# A nanobody meets a nucleotidyltransferase domain

The starting design was a nanobody that sat sideways against its target, using one face of its framework and its long CDR3 loop. The target was a polymerase beta nucleotidyltransferase domain-containing protein from the Bacteroidota/Chlorobiota group. All structures and outcomes here were computed rather than measured, and real binding may differ.

Target: MSDPYASYRATMRRRGEQARREQERRRRRARTTARRVAAYLRRTYGADRVVLFGSIAGEEIPLGPRSDIDLAVWGLDAADYFEAVARVQDEAAPFPVDLVRIEQCPESLRNVIQREGREL

Starting nanobody: EVQLLESGGGEVQPGGSLRLSCAASGFTSSNDDMSWYRQAPGKQREWVSTISSGGTTYYAESVKGRFTISRDNAKNTLYLQMSSLRAEDTAVYYCAKFVWRRRGYITDPRTYWGQGTLVTVKP

Predicted structure:
Amino acid sequence: MSDPYASYRATMRRRGEQARREQERRRRRARTTARRVAAYLRRTYGADRVVLFGSIAGEEIPLGPRSDIDLAVWGLDAADYFEAVARVQDEAAPFPVDLVRIEQCPESLRNVIQREGREL
Amino acid sequence: EVQLLESGGGEVQPGGSLRLSCAASGFTSSNDDMSWYRQAPGKQREWVSTISSGGTTYYAESVKGRFTISRDNAKNTLYLQMSSLRAEDTAVYYCAKFVWRRRGYITDPRTYWGQGTLVTVKP
Repeated sequence: MSDPYASYRATMRRRGEQARREQERRRRRARTTARRVAAYLRRTYGADRVVLFGSIAGEEIPLGPRSDIDLAVWGLDAADYFEAVARVQDEAAPFPVDLVRIEQCPESLRNVIQREGREL
Repeated sequence: EVQLLESGGGEVQPGGSLRLSCAASGFTSSNDDMSWYRQAPGKQREWVSTISSGGTTYYAESVKGRFTISRDNAKNTLYLQMSSLRAEDTAVYYCAKFVWRRRGYITDPRTYWGQGTLVTVKP
């Protein structure tokens, strides 16, 4: 009847569940912010599509304390890009944002975005 | 890790000139685009000018003809020569560097920002 490790195993399960839930909450907050930024890009700059990629888009990549929101955007005019960079930083605060125009994206990254990105 | 440090801000009379500098340090490359942005109190940060890795320059309409962006690759320094300054040019000026970082197989975008330097054009 007595299992000297039962309390230890229960503690480890609880800590594992807390860590998982914390990661889920952080990912949800970042994804909610990313959707707001995507709506802003479509509304303000006429963007056609916005795709979230990188660590926030994935489920298995651990998040750091200041994980970046990585966004790929279609249909953002090159002339508007540098202004949009500033505006998305303001919209996403306190999350850092890396914004890339798909039209200027290196092929290897474009392939990753197409295969693993999350449409917003 | 890239670090950007702006300098050269100060007070100036209308019609005057200032030259801003942005020294880049850390892991940097001369083939990155670099930009100046500014933010006046209570306003959104606005784009001012960009110099591409290939040396092509771009300007916001509000500064075209008055500001000149340049860089010195040997010194790893970005410049903004401002002339014909007006009250509406009063702002904190930030430099930014747009880096393609290699992380294993994947090349990631990253934007680095400086801390800013204040330019005040007196009434």

Numbering runs sequentially along each chain, without an antibody scheme. The nanobody's Tyr37, Trp47, Thr50 and Phe98 surrounded Phe82 on a target helix, while its Gln44, Arg45 and Trp113 met the next turns. CDR3 covered a hydrophobic patch around target Val100 and Leu109 and reached two acidic target residues, Asp68 and Asp98.

Each round mutated the best nanobody so far, called the incumbent.

## The hydrophobic patch and the helix

Round 1 changed tyrosine 58 to glutamate and proline 109 to phenylalanine. The tyrosine had no lasting contact, while the proline rested on target Phe53, Val100 and Leu109. The pair was predicted to weaken binding greatly. No reliable pose emerged to explain why, and neither mutation could be blamed individually.

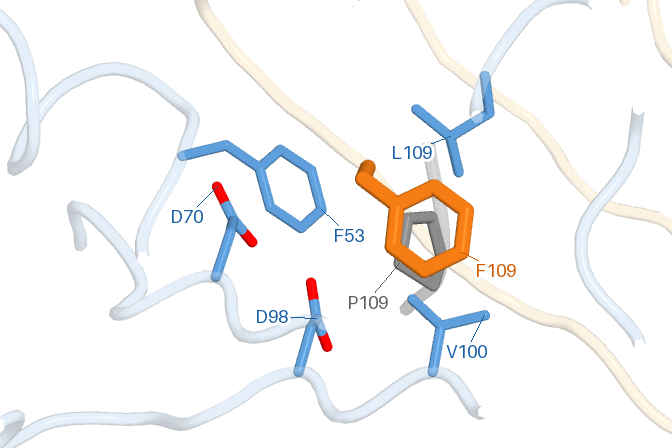
Proline 109 (gray) to phenylalanine (orange), with target residues including Phe53, Val100 and Leu109 in blue. Only one of the repeated predictions is pictured each time, with dashes for its possible hydrogen bonds; only those that persist from model to model count as bonds in the text.

Round 2 changed isoleucine 106 to leucine, where CDR3 touched target Val112. The swap was predicted to be tolerated, without gain, and was not kept. The leucine lost that contact, while the nanobody's Trp100 picked up target Leu109, perhaps in compensation.

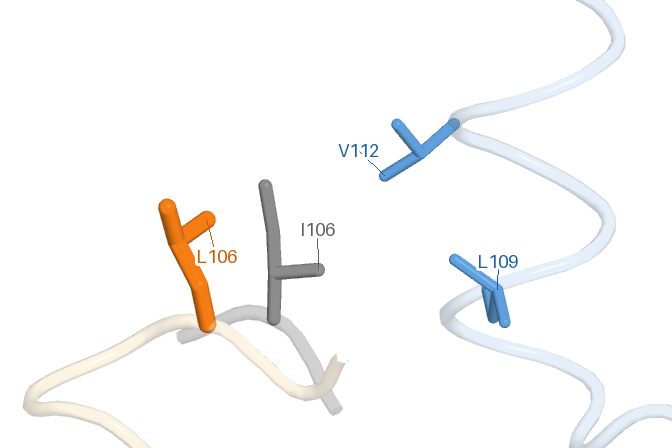
Isoleucine 106 to leucine, with target Leu109 and Val112.

Round 3 changed aspartate 33 to tyrosine in CDR1, where the aspartate had only grazed target Phe82. The modelled interface improved, and this variant became the incumbent. The tyrosine lay against Phe82 and hydrogen-bonded to target Tyr81; a ring probably suited these aromatic neighbours better than a charge. The nanobody's Tyr58 also reached Phe82 and its Trp100 gained target Cys105 and Leu109, although its Phe98 and Ile106 lost their packing.

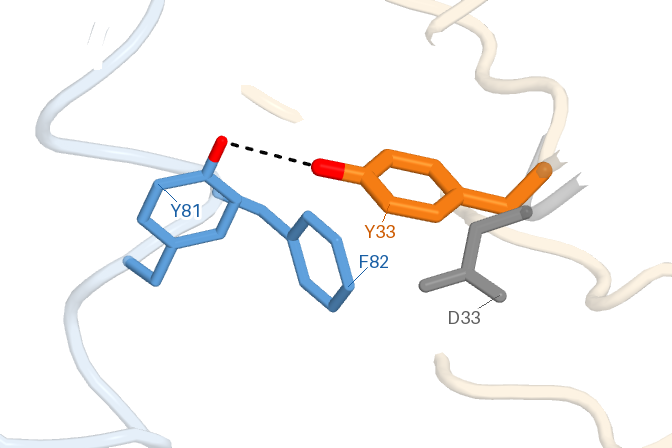
Aspartate 33 to tyrosine, with target Tyr81 and Phe82.

## The acidic pair and the surroundings of target Phe82

Round 4 changed tyrosine 58 to leucine, tryptophan 100 to leucine, arginine 110 to isoleucine and threonine 111 to lysine. The tyrosine had touched target Phe82, and the tryptophan had covered target Val100, Cys105, Pro106 and Leu109. The arginine had formed salt bridges with target Asp68 and Asp98, and the threonine a backbone hydrogen bond with the latter. The result was expected to be a far weaker binder and could not be placed with confidence. Losing both a broad ring and the charge pairing was a plausible cause.

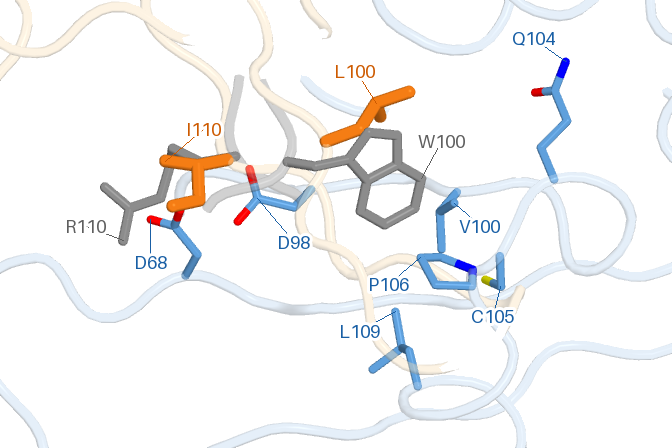
Tryptophan 100 to leucine and arginine 110 to isoleucine, overlaid on the earlier pose, with target Asp68, Asp98, Val100 and Pro106.

Round 5 changed threonine 50 to leucine and threonine 111 to glutamine. The first had sat against target Phe82, and the second had bonded through its backbone to target Asp98. Together they were predicted to be severely damaging, with no dependable pose. Leucine may have crowded Phe82, though its effect was not isolated.

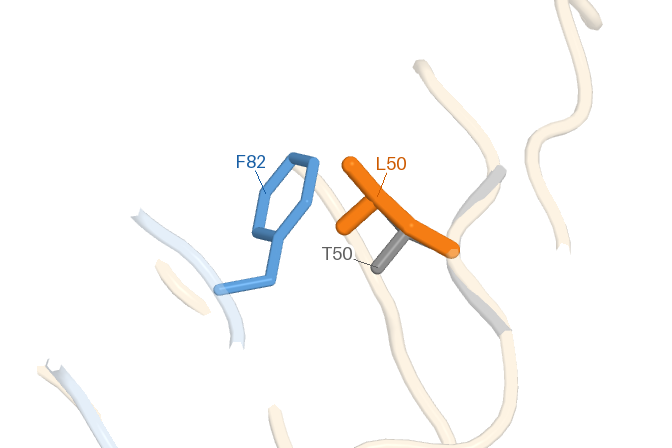
Threonine 50 to leucine, overlaid on the earlier pose beside target Phe82.

Round 6 changed phenylalanine 98 to tyrosine, adding a hydroxyl to a ring that only brushed target Tyr81 and Leu99. The modelled interface deteriorated sharply. The tyrosine did pack against target Phe82 and Val85, so contacts alone did not explain the loss. One possibility was the cost of burying a hydroxyl without a hydrogen-bond partner.

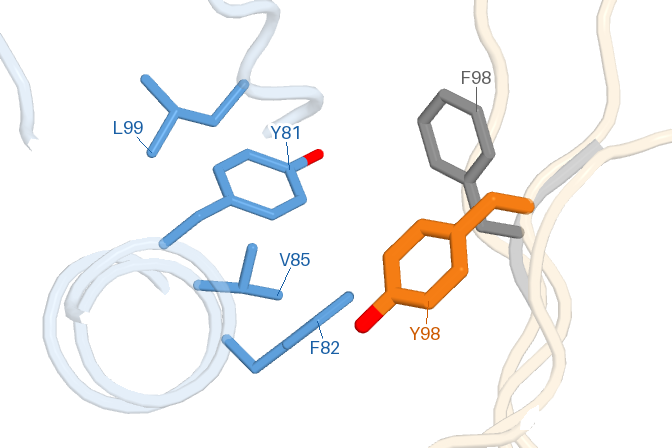
Phenylalanine 98 to tyrosine, with target Tyr81, Phe82, Val85 and Leu99.

## CDR3 over the target's strand

Round 7 changed aspartate 108 to asparagine and proline 109 to alanine. The aspartate had skimmed target Leu109, and the proline had lain on target Phe53 and Val100. Predicted binding stayed about level, and the incumbent remained. Both new residues made only glancing contacts. Elsewhere, gains at target Ala78, Ala79 and Gln104 may have balanced losses at Asp68, Gln89 and Asp90.

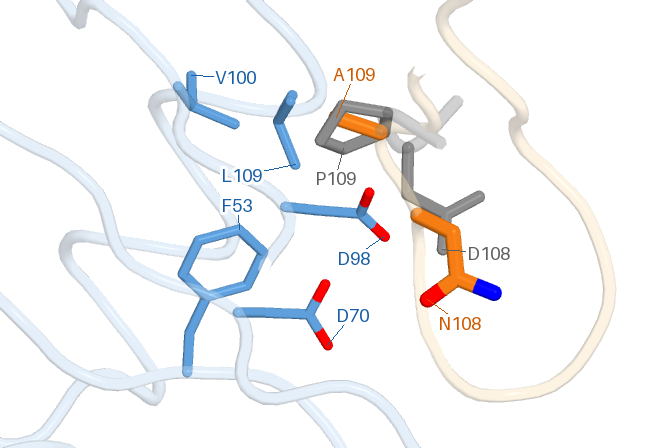
Proline 109 to alanine and aspartate 108 to asparagine, with target Phe53, Asp70 and Val100.

Round 8 combined phenylalanine 98 to tyrosine with proline 109 to serine, replacing the ring near target Tyr81 and Leu99 and the proline on target Phe53 and Val100. This was predicted to weaken binding substantially. The tyrosine met target Val100, and the serine hydrogen-bonded to target Asp70. Since the tyrosine had fared poorly alone, it could have accounted for the loss.

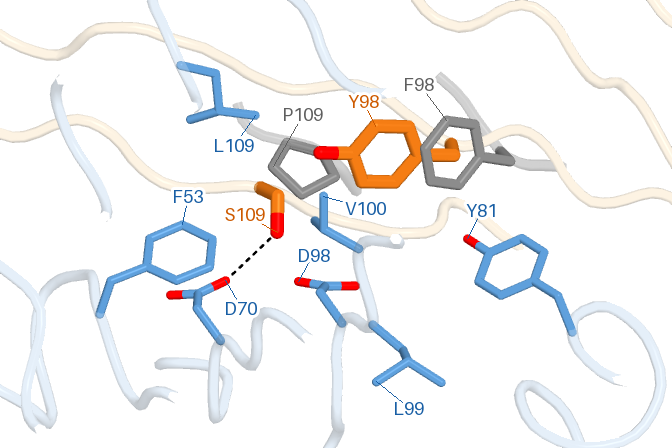
Proline 109 to serine and phenylalanine 98 to tyrosine, with target Asp70, Tyr81 and Val100.

Round 9 changed isoleucine 106 to leucine and proline 109 to phenylalanine. The isoleucine by now had no stable partner, while the proline still touched target Phe53 and Val100. The pair was predicted to strengthen binding and joined Tyr33 in the incumbent. The phenylalanine settled on target Leu99, Val100 and Leu109, and the nanobody's Trp47 gained target Ala79 and Glu83. The leucine found no partner and had been neutral alone, suggesting that the ring helped by covering hydrophobic surface. That same ring had been part of the loss in round 1, so its sequence context evidently mattered.

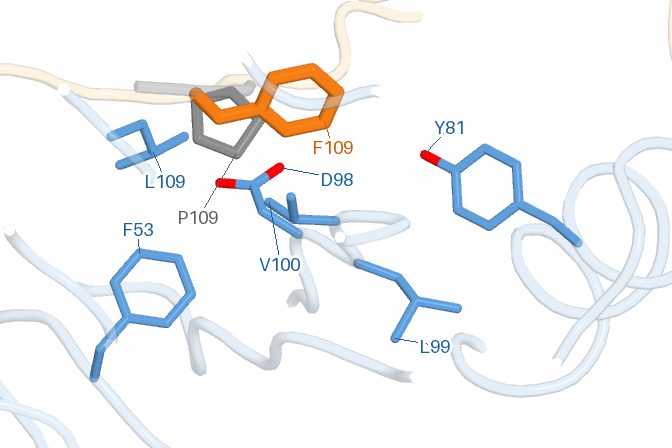
Proline 109 to phenylalanine, with target Phe53, Leu99, Val100 and Leu109.

## CDR1 and the two sides of CDR3

Round 10 changed serine 35 to lysine, at a position in faint contact with target Phe82. The mutation was predicted to be highly damaging, and no convincing pose was found. A long, charged side chain probably fitted badly beside the enclosed ring.

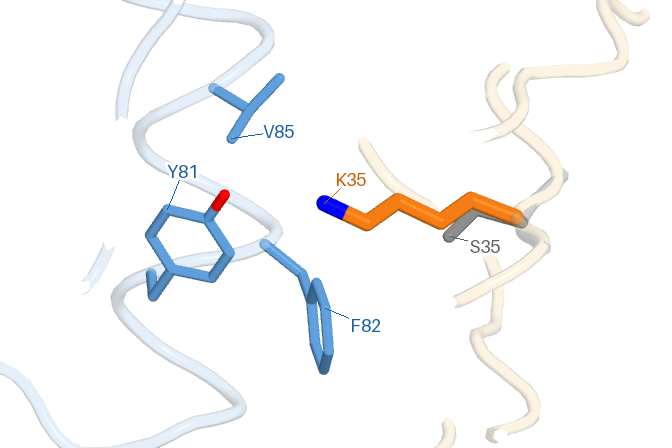
Serine 35 to lysine, overlaid on the earlier pose, with target Tyr81, Phe82 and Val85.

Round 11 changed tyrosine 33 to tryptophan and arginine 110 to glutamine. The tyrosine had touched target Phe82 and hydrogen-bonded to target Gln104, and the arginine had paired with target Asp68 and Asp98. The modelled interface deteriorated greatly. The tryptophan kept only packing against Gln104, and the glutamine offered a hydrogen bond to Asp68 in place of the salt bridges. Either loss could have been responsible.

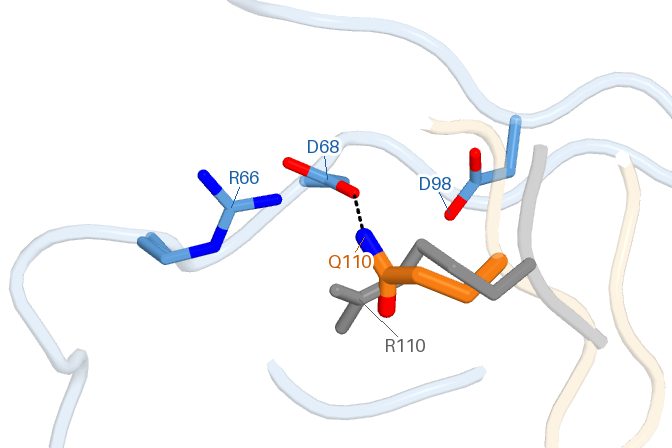
Arginine 110 to glutamine, with target Arg66, Asp68 and Asp98.

Round 12 changed phenylalanine 98 to glycine, tryptophan 100 to valine, phenylalanine 109 to isoleucine and threonine 111 to phenylalanine. On the target, the first had covered Phe82 and Val85, the second Pro106 and Leu109, and the third Leu99, Val100 and Leu109; the threonine's backbone had held Asp98. A much weaker binder was expected, and its placement was uncertain. Removing three aromatic rings probably stripped away much of CDR3's packing surface.

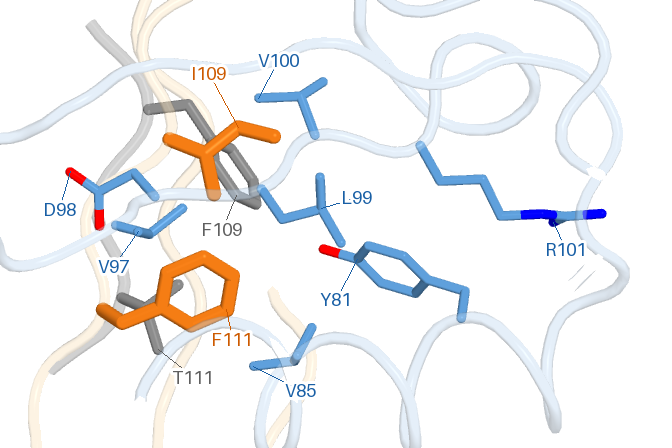
Phenylalanine 109 to isoleucine and threonine 111 to phenylalanine, overlaid on the earlier pose, with target Asp98, Leu99 and Val100.

Round 13 changed phenylalanine 98 to tyrosine, threonine 107 to glutamine, phenylalanine 109 to lysine and threonine 111 to lysine. Their target partners had included Phe82, Leu109, Val100 and Asp98, respectively. The set was predicted to weaken binding severely and gave no trustworthy pose. Besides repeating the costly tyrosine, it probably placed a charge against the hydrophobic patch.

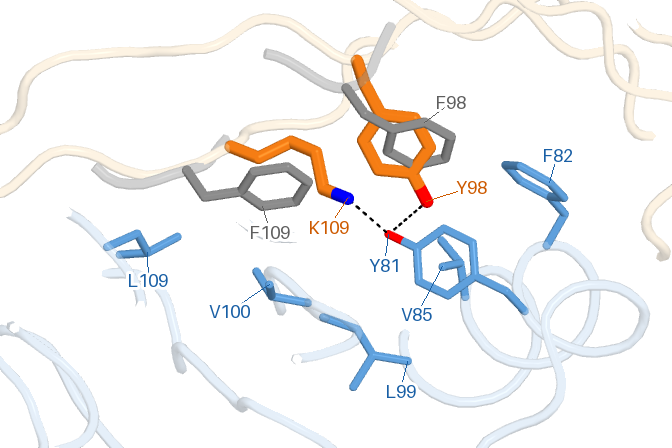
Phenylalanine 109 to lysine and phenylalanine 98 to tyrosine, with target Phe82, Val85, Val100 and Leu109.

Round 14 changed tyrosine 33 to tryptophan, phenylalanine 98 to tyrosine, tryptophan 100 to leucine and aspartate 108 to histidine. Between them, the old rings had covered target Phe82, Val85, Gln104, Pro106 and Leu109, while the aspartate sat near the like charge of target Asp70. This variant was expected to be a far weaker binder. The histidine met target Phe53 and Asp70, but position 33 lost target Gln104 and position 100 kept only target Pro106. Any relief of repulsion seemed outweighed by those losses or by the added hydroxyl at 98.

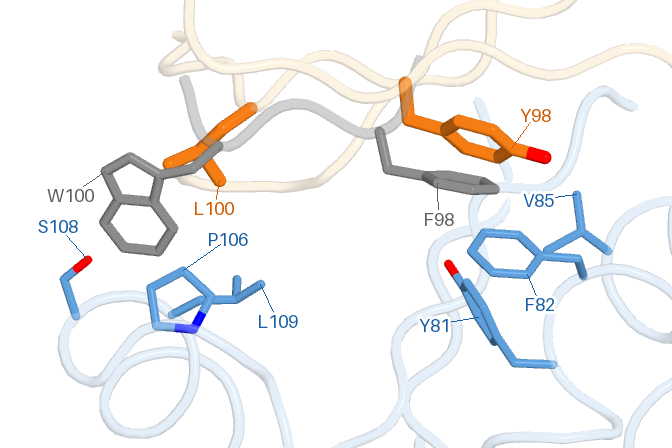
Phenylalanine 98 to tyrosine and tryptophan 100 to leucine, with target Phe82, Val85, Pro106 and Leu109.

## CDR2 and the rim of the interface

Round 15 changed threonine 50 to arginine, directly against target Phe82. Predicted binding weakened drastically, and the nanobody had no well-defined placement. As with the earlier leucine, the side chain was probably too large for this spot, and it added a charge too.

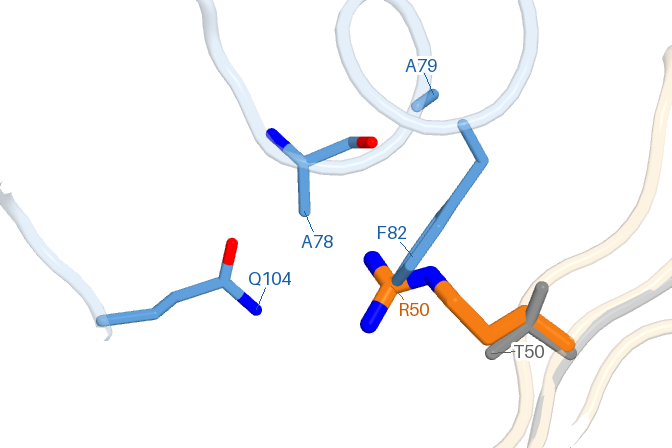
Threonine 50 to arginine, overlaid on the earlier pose, with target Ala78, Ala79 and Phe82.

Round 16 changed threonine 107 to tyrosine, where CDR3 leaned on target Leu109. The mutation was predicted to be tolerated but did not displace the incumbent. The tyrosine touched target Val112 instead, apparently trading one hydrophobic contact for a similar one.

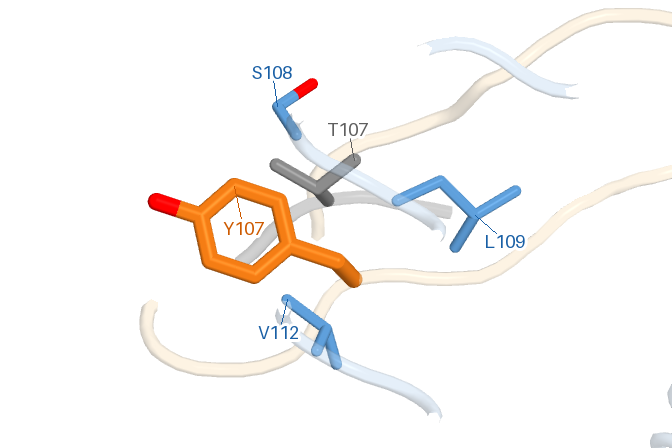
Threonine 107 to tyrosine, with target Ser108, Leu109 and Val112.

Round 17 changed threonine 50 to methionine, tyrosine 58 to valine, arginine 110 to isoleucine and threonine 111 to lysine. The first two had flanked target Phe82, with the tyrosine also on Ala78. The arginine had engaged target Asp68 and Asp98, and threonine 111 the latter. The modelled interface deteriorated badly, leaving no credible pose. Crowding at Phe82 and the missing salt bridges were both possible causes.

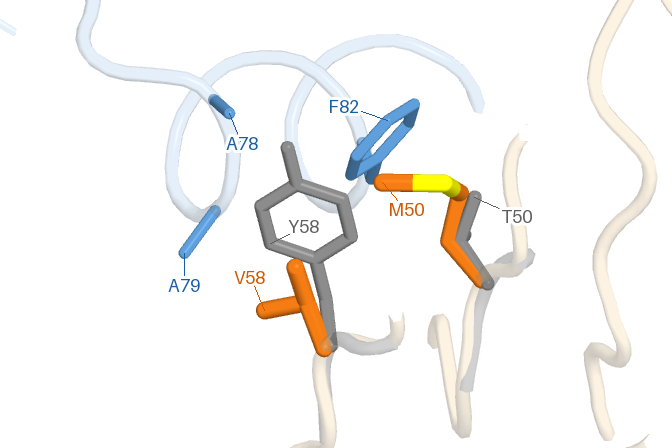
Tyrosine 58 to valine and threonine 50 to methionine, overlaid on the earlier pose, with target Ala78, Ala79 and Phe82.

Round 18 changed serine 52 to aspartate, tyrosine 58 to glutamate, arginine 101 to methionine and aspartate 108 to leucine. The serine and arginine had no consistent contacts, the tyrosine lay on target Ala78 and Phe82, and the aspartate was close to target Asp70. The combination was predicted to be advantageous, and all four were kept.

The new residues touched little: the glutamate grazed target Phe82, the leucine brushed target Phe53 and Leu109, and the other two found no regular partner. However, the nanobody's Phe98 and Phe109 both gained target Tyr81, and its Leu106 reached target Val112. Removing the repulsion near Asp70 may have helped, but no single mutation could be credited.

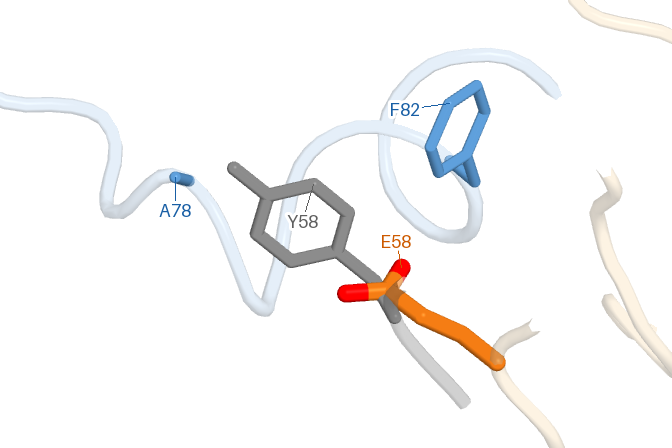
Tyrosine 58 to glutamate, with target Ala78 and Phe82.

## The whole interface

The best design overall came from round 18: EVQLLESGGGEVQPGGSLRLSCAASGFTSSNDYMSWYRQAPGKQREWVSTIDSGGTTEYAESVKGRFTISRDNAKNTLYLQMSSLRAEDTAVYYCAKFVWMRRGYLTLFRTYWGQGTLVTVKP

It carried Tyr33, Asp52, Glu58, Met101, Leu106, Leu108 and Phe109, and was expected to be a far stronger binder than the start, with moderate confidence in the modelled interface. It included both mutations rejected in round 1, a reminder that an outcome in one background need not hold in another.

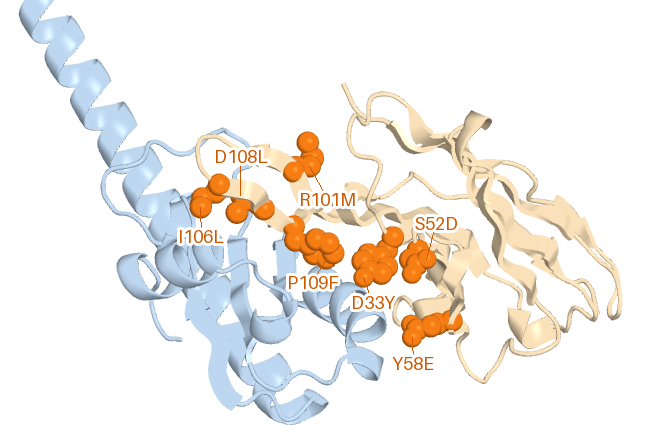
The final complex, with the target in pale blue, the nanobody in pale orange and side chains that differ from the start as orange spheres.

The predictions favored a snug, largely aromatic enclosure for target Phe82, built from the nanobody's Tyr33, Tyr37, Trp47, Thr50 and Phe98, with its Gln44, Arg45 and Trp113 holding the helix further along. Over the patch around target Val100, they favored broad rings, the nanobody's Trp100 and Phe109. At target Asp68 and Asp98, they favored keeping the nanobody's positive Arg110 and backbone-bonded Thr111, although these, like Trp100, were only ever changed alongside other positions.

Nanobody positions 106 to 108 appeared more forgiving. The clearest things to avoid, according to the predictions, were a hydroxyl on the ring at 98 and long, charged side chains at 35 or 50, where small residues seemed to leave room for target Phe82.